Mutations in a minibinder against a mite thioredoxin domain

A tryptophan, set just ahead of the two cysteines of the thioredoxin motif, was the most distinctive residue of the site on this thioredoxin domain-containing protein from Acariformes. All structures and binding outcomes described here were computed rather than measured.

Target sequence: MSINRLAVNSRKVFVLNSRLNAIKWRTICTTNSLKDIFKIQDENDFKDKVLNNKNVVIVDFHATWCGPCKLLKPRLETIIGANSGKGLDLAEVDVDENETIASQYQVTSVPTVFAMSGGKIVDQFIGLKDEDQLRAFVGKALKE

Starting binder, 86 residues: NNKIKKKIIKLLKKLKKEFKRAIKKKGGNEKIIKKYAYSIYKILKKYYKDDREINKLVKYLEKFVKKGKYYRALIILTYLIQLVEA

Structure prediction before any mutation:
């Protein structure tokens, strides 16, 4: 009878899964990037989520004190959600938390939005856009 | 008052140029920057004292200039110019 082997193996696997699940749960609770939306935390995060990303990445440079940025963010999130599964991600870059990244791309105004593909800027705009303008911007970047 | 608004915009643009020089060059002219910045804090606090958004941005600008964070100060200043021009 192999019942004792299964019981021992299940307990060892369960303990390891409990620790891994706890780490996973904390990560999910601390961010809203469950799918296609990333809050960029540092230069390494930008490299991993944006530069080395096979998807087209919309990069939103913003700041907490920027009124137009607060209006643009939900519009971008709506457009990203509507294009789920089409190889489109959103990276949110707070210029006060990521001054080095903002400086590297010569971002001097907020909001500034890039469309990036293969680690290169393929289109951009500055300032507030409505949802129709954003759909056009994203569609062009996806080559639709 | 349009005359005061134009004077404010002119001062903001002069400070913007000084921030750009400081970012490009090693060792910008801190004395000139602080002089223009102080003039701007005074005139904005006087003529926009009831504008909560501008007052908040002036506090951020003052903080970043004091710390020598001219790149962040430049971004704040660019937004301030847009608000005053509107």
């Amino acid at each position: 009878m192999s019942i004792n082997r299964l019981a021992v193996n299940s307990r060892k696997v369960f303990v390891l899964n409990s620790r891994l699940n706890a780490i996973k749960w904390r990560t999910i609770c601390t961010t809203n990037s469950l799918k296609d939306i990333f809050k960029i935390q540092d230069e390494n995060d930008f490299k991993d989520k944006v530069l080395n990303n096979k998807n087209v990445v919309i990069v939103d440079f913003h700041a907490t004190w920027c009124g137009p940025c607060k209006l643009l963010k939900p519009r971008l999130e709506t457009i990203i959600g509507a294009n789920s599964g089409k190889g489109l991600d959103l990276a949110e870059v707070d210029v006060d938390e990521n001054e080095t990244i903002a400086s590297q791309y010569q971002v001097t105004s907020v909001p500034t939005v890039f469309a990036m593909s293969g680690g290169k800027i393929v289109d951009q705009f500055i300032g507030l856009k409505d949802e129709d303008q954003l759909r056009a911007f994203v569609g062009k970047a996806l080559k639709e | 008052n349009n005359k005061i608004k134009k004077k404010i915009i002119k001062l903001l643009k002069k400070l913007k140029k000084e921030f750009k020089r400081a970012i490009k060059k090693k060792g910008g002219n801190e004395k000139i920057i602080k002089k223009y910045a102080y003039s701007i804090y005074k005139i904005l606090k006087k003529y926009y004292k009831d504008d909560r958004e501008i007052n908040k941005l002036v506090k951020y600008l003052e903080k970043f200039v004091k710390k020598g964070k001219y790149y962040r100060a430049l971004i704040i200043l660019t937004y301030l110019i847009q608000l005053v021009e509107a």

In the starting complex, binder L57 and Y60 on helix 3 and I75, I76 and Y79 on helix 4 surrounded that tryptophan, target W65. Binder Y71, R72 and L74 extended the interface over target residues including D96, E99 and T108. Each variant was made from the best design so far, termed the baseline.

(1) Mutating L to H at position 57 rendered the binder far less sticky toward the target in the model. The leucine had packed against target W65, and the variant could not be docked with confidence. A polar imidazole was probably a poor substitute for an aliphatic chain beside the indole ring.

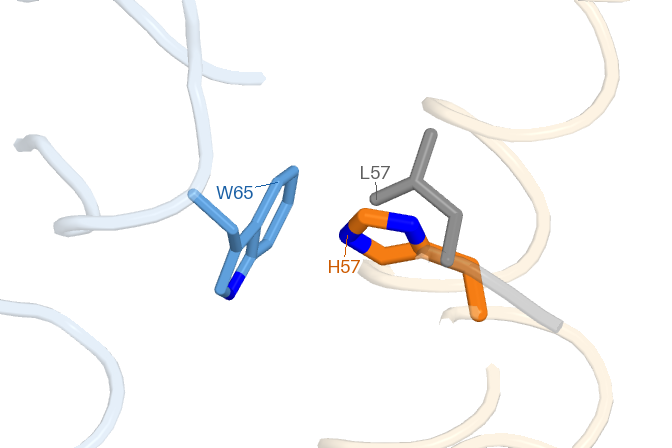
L to H at position 57 beside target W65, with the old side chain in gray, the new one in orange and the target in blue. In every panel, a dashed line is a polar contact in that particular model; only those that persist from model to model count as bonds in the text.

(2) Predicted binding after L to V at position 57, Y to V at 60, I to L at 76 and Y to I at 79 was much weaker. All four original residues had touched target W65, and Y79 had also met C66 and P68 and hydrogen-bonded to the G67 backbone. No reliable complex emerged. Three smaller side chains may have left the tryptophan poorly covered, although no single mutation could be blamed.

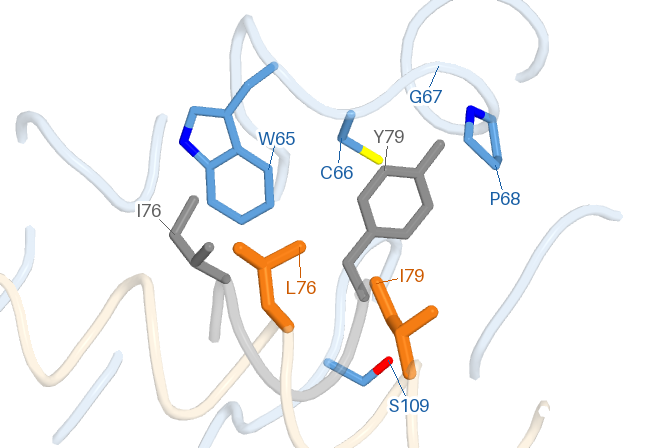
Y to I at position 79 and I to L at 76, with target W65, C66, G67, P68 and S109.

(3) Computationally, the binder carrying E to V at position 53, Y to L at 60, I to H at 75 and I to Q at 76 bound very unfavorably compared with the baseline. Binder E53 had only grazed the target, whereas the other three had packed on W65, with I75 also reaching V95, T108 and V110. The variant's placement was uncertain. Exchanging two isoleucines for polar residues plausibly spoiled a hydrophobic patch.

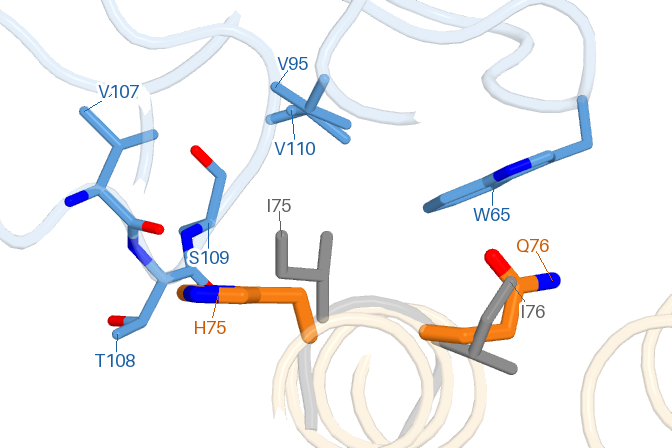
I to H at position 75 and I to Q at 76, laid onto the earlier design's pose, with target W65, V95 and V107 to V110.

(4) Relative to the baseline, T to N at position 78 was predicted to favor complex formation. The threonine, on helix 4, had scarcely reached target T108 and S109, while the asparagine hydrogen-bonded to the T108 backbone. Its longer reach and amide group apparently suited the exposed main chain of this loop. The mutation was carried forward.

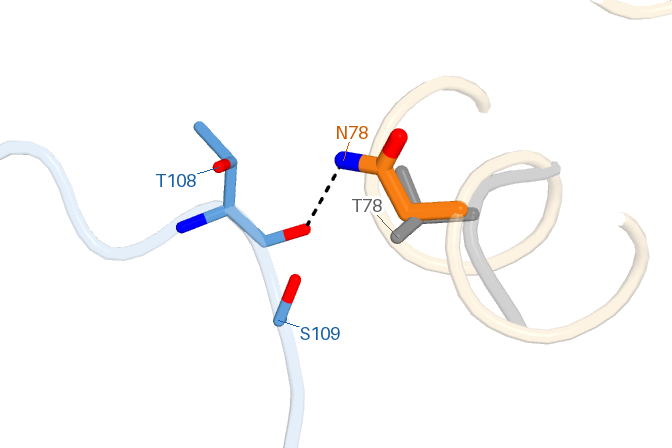
T to N at position 78, with target T108 and S109.

(5) With R to K at position 72, predicted affinity decreased. The arginine had packed against target D96 and E99, forming a hydrogen bond to the backbone of the first and a salt bridge with the second. Lysine kept only the packing on E99. Positive charge alone seemed insufficient, probably because a guanidinium group can engage several acceptors at once.

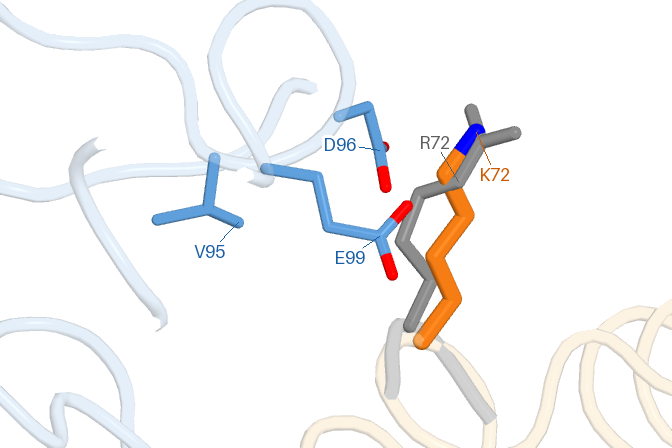
R to K at position 72, with target V95, D96 and E99.

(6) The variant with Y to R at position 60 was a far stronger binder in the prediction. Both side chains packed on target W65, though arginine can offer an indole a cation–π interaction. Elsewhere, binder R72 moved its salt bridge from target E99 to D96, and binder Y79 gained contact with C66. Binder K56 left W65 and no longer lay near the like charge of target K70. Any of these shifts may have contributed, and this variant became the baseline.

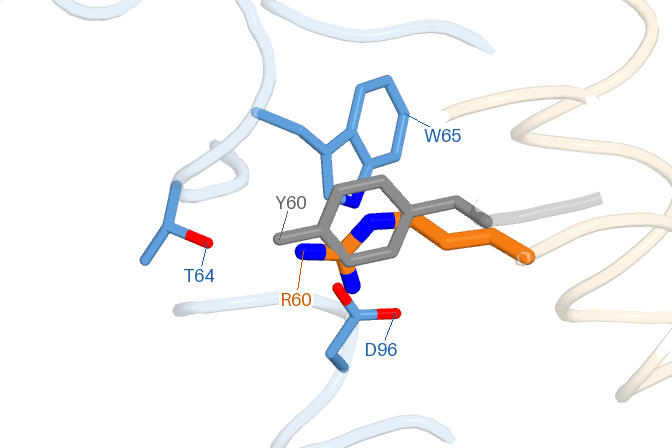
Y to R at position 60, with target T64, W65 and D96.

(7) Together, K to P at position 3, F to Y at 64, I to L at 76 and E to A at 85 made the modelled binder stickier. Positions 3 and 85 had no stable target contacts, and L76 packed on target W65 as isoleucine had. On helix 3, F64 had only brushed target D96, whereas Y64 packed against it and formed a hydrogen bond. Binder R72 returned its salt bridge to E99, and Y71 lost contact with target T108. The added hydroxyl was a plausible source of the gain, but was not tested alone. All four mutations were kept.

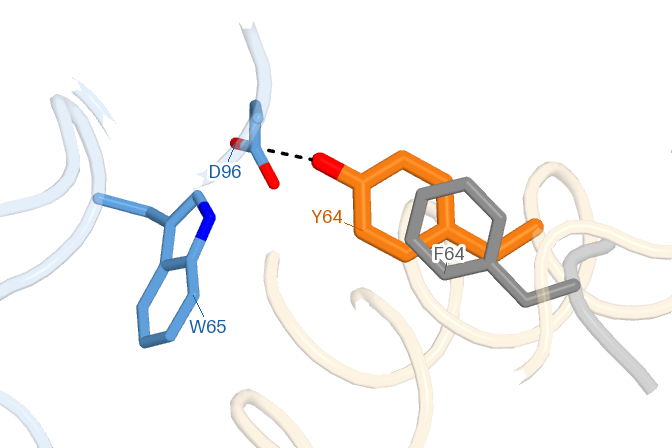
F to Y at position 64, with target W65 and D96.

(8) Binding after E to D at position 53, Y to F at 64, I to M at 75 and Y to F at 79 was computed to be much weaker. The phenylalanines lacked the hydrogen bonds that the tyrosines had made to target D96 and the G67 backbone. Methionine missed target V110, and position 53 lost its marginal contact with W65. Binder R72 also gave up its backbone hydrogen bond and switched its salt bridge to D96. The result suggested that the hydroxyls mattered, without separating them from the other changes.

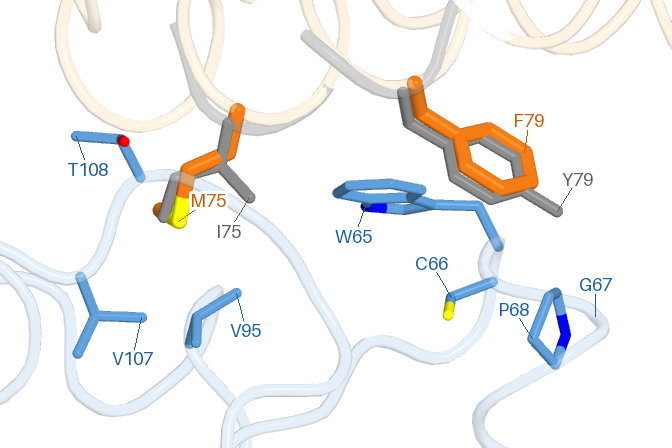
I to M at position 75 and Y to F at 79, with target W65 to P68, V95, V107 and T108.

(9) In the calculations, the binder carrying K to D at position 56 bound comparably to the baseline. Neither residue at this helix 3 position held a steady contact with the target, which probably explained the tolerance of a charge reversal. The lysine was retained.

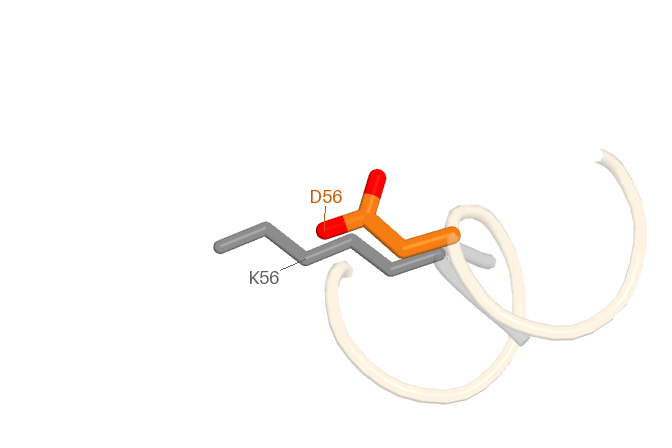
K to D at position 56, with no target residue near enough to be drawn.

(10) Mutating K to L at position 20 left predicted complex formation essentially unaffected. This helix 1 position lay outside the interface before and after. A hydrogen bond appeared between the backbone of binder Y71 and target E99 without evident benefit, and the baseline stood.

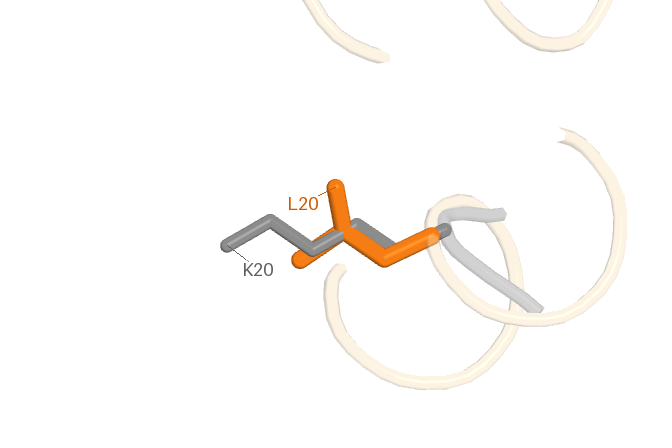
K to L at position 20, with no target residue within drawing range.

(11) With I to H at position 75 alone, modelled affinity fell sharply. Histidine still packed on target W65, V95 and T108, but traded V110 for S109 and hydrogen-bonded to the V107 backbone. Binder Y71 lost contact with target E99. One new hydrogen bond apparently could not repay the cost of burying a polar ring among hydrophobic side chains. This mutation might therefore have sufficed to explain the third variant.

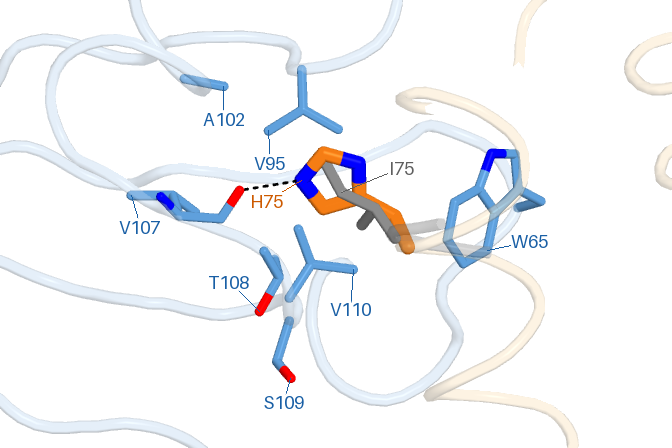
I to H at position 75, with target W65, V95, A102 and V107 to V110.

(12) The variant combining E to I at position 53, R to E at 60, K to R at 69 and R to G at 72 was predicted to be a much weaker binder. Position 53 lost its faint contact with target W65, and E60 hardly reached the ring on which arginine had packed. Glycine kept only a main-chain hydrogen bond to target E99, from which binder Y71 also withdrew. R69, in the binder's loop, took over the bonds to the D96 backbone and E99, yet this did not rescue the combination.

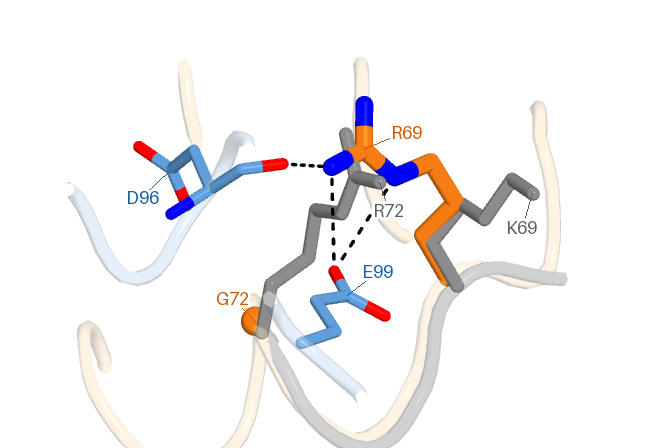
R to G at position 72 and K to R at 69, with target D96 and E99.

(13) Introducing R to K at position 21, Y to Q at 71, R to L at 72 and L to A at 76 rendered the binder less sticky in the model. Position 21 lay away from the interface, and A76 still touched target W65. Glutamine kept the hydrogen bond to the V107 backbone but packed only on S103, where tyrosine had also covered E99, A102 and V107. L72 packed on target V95, D96 and E99 without arginine's polar bonds. These losses presumably outweighed new contacts elsewhere, including a hydrogen bond from binder Y64 to W65.

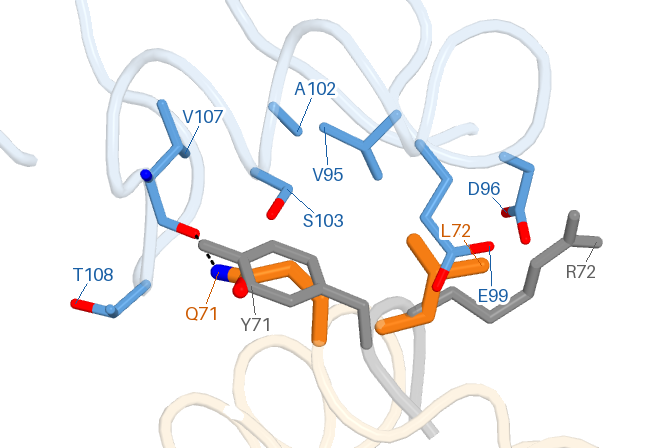
Y to Q at position 71 and R to L at 72, with target V95, D96, E99, A102, S103, V107 and T108.

(14) Predicted binding after K to R at position 24 was about the same. The exchange preserved charge at a helix 1 position with no lasting target contact. Binder Y64 lost its packing on target D96 with no clear consequence, and the mutation was not adopted.

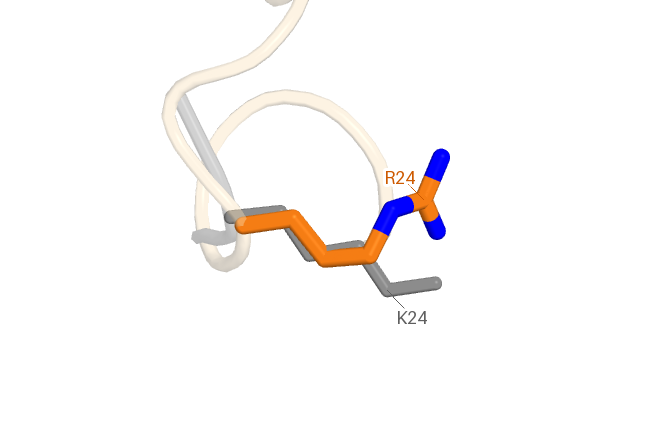
K to R at position 24, with no target residue close enough to show.

(15) Computationally, the binder carrying Y to V at position 64, R to W at 72, I to V at 75 and N to E at 78 bound far less favorably than the baseline. No dependable binding mode was found. The mutations replaced the binder's partners for target D96, E99 and the T108 backbone, and shortened the side chain reaching V110. Their individual costs could not be distinguished.

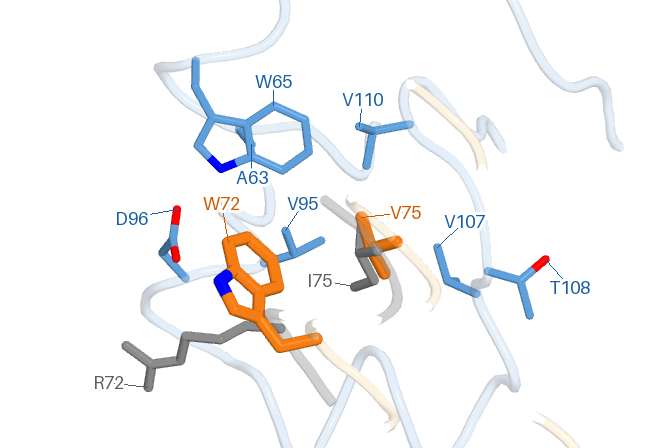
I to V at position 75 and R to W at 72, with target A63, W65, V95, D96, V107, T108 and V110.

(16) Relative to the baseline, K to R at position 6 appeared to leave modelled complex formation unchanged. Neither side chain engaged the target from this part of helix 1, and the lysine stayed.

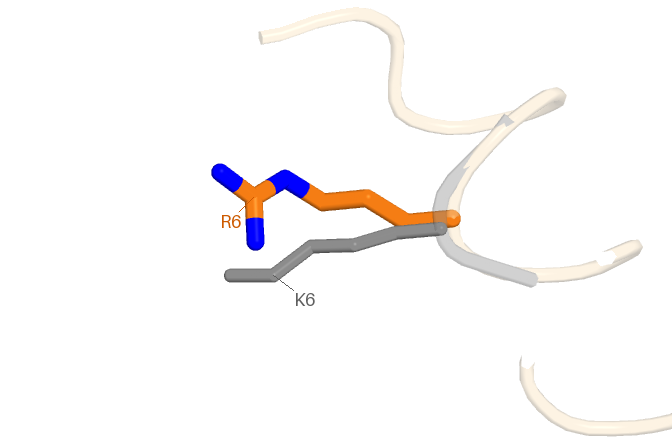
K to R at position 6, with no target residue drawn.

The best design overall was the seventh variant, which carried P3, R60, Y64, L76, N78 and A85. Its interface was modelled with confidence, and it was predicted to bind far better than the starting design.

Final binder: NNPIKKKIIKLLKKLKKEFKRAIKKKGGNEKIIKKYAYSIYKILKKYYKDDREINKLVKRLEKYVKKGKYYRALILLNYLIQLVAA

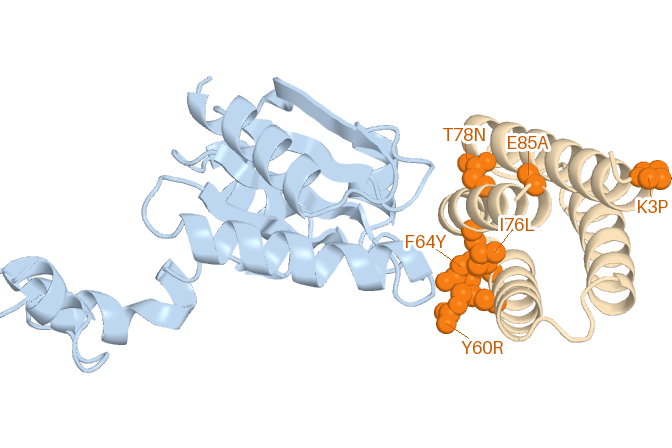
The whole final complex, with the target in pale blue, the binder in pale orange and side chains that differ from the start as orange spheres.

Taken together, the predictions favored a binder that enclosed target W65 with leucine at 57, arginine at 60, isoleucine at 75, an aliphatic residue at 76 and tyrosine at 79. At the acidic D96 and E99, they favored arginine over lysine at 72, accompanied by tyrosine at 64. Along the target's 107 to 110 loop, the favored design used Y71 and N78 for hydrogen bonds to the backbone and L74 for packing on T108. Support was firmest for positions 57, 60, 72, 75 and 78, each of which was mutated alone. The predictions disfavored histidine at 57 or 75 and, less certainly, removal of the tyrosine hydroxyls or shrinking of the side chains around W65. Single mutations away from the interface offered no predicted gain.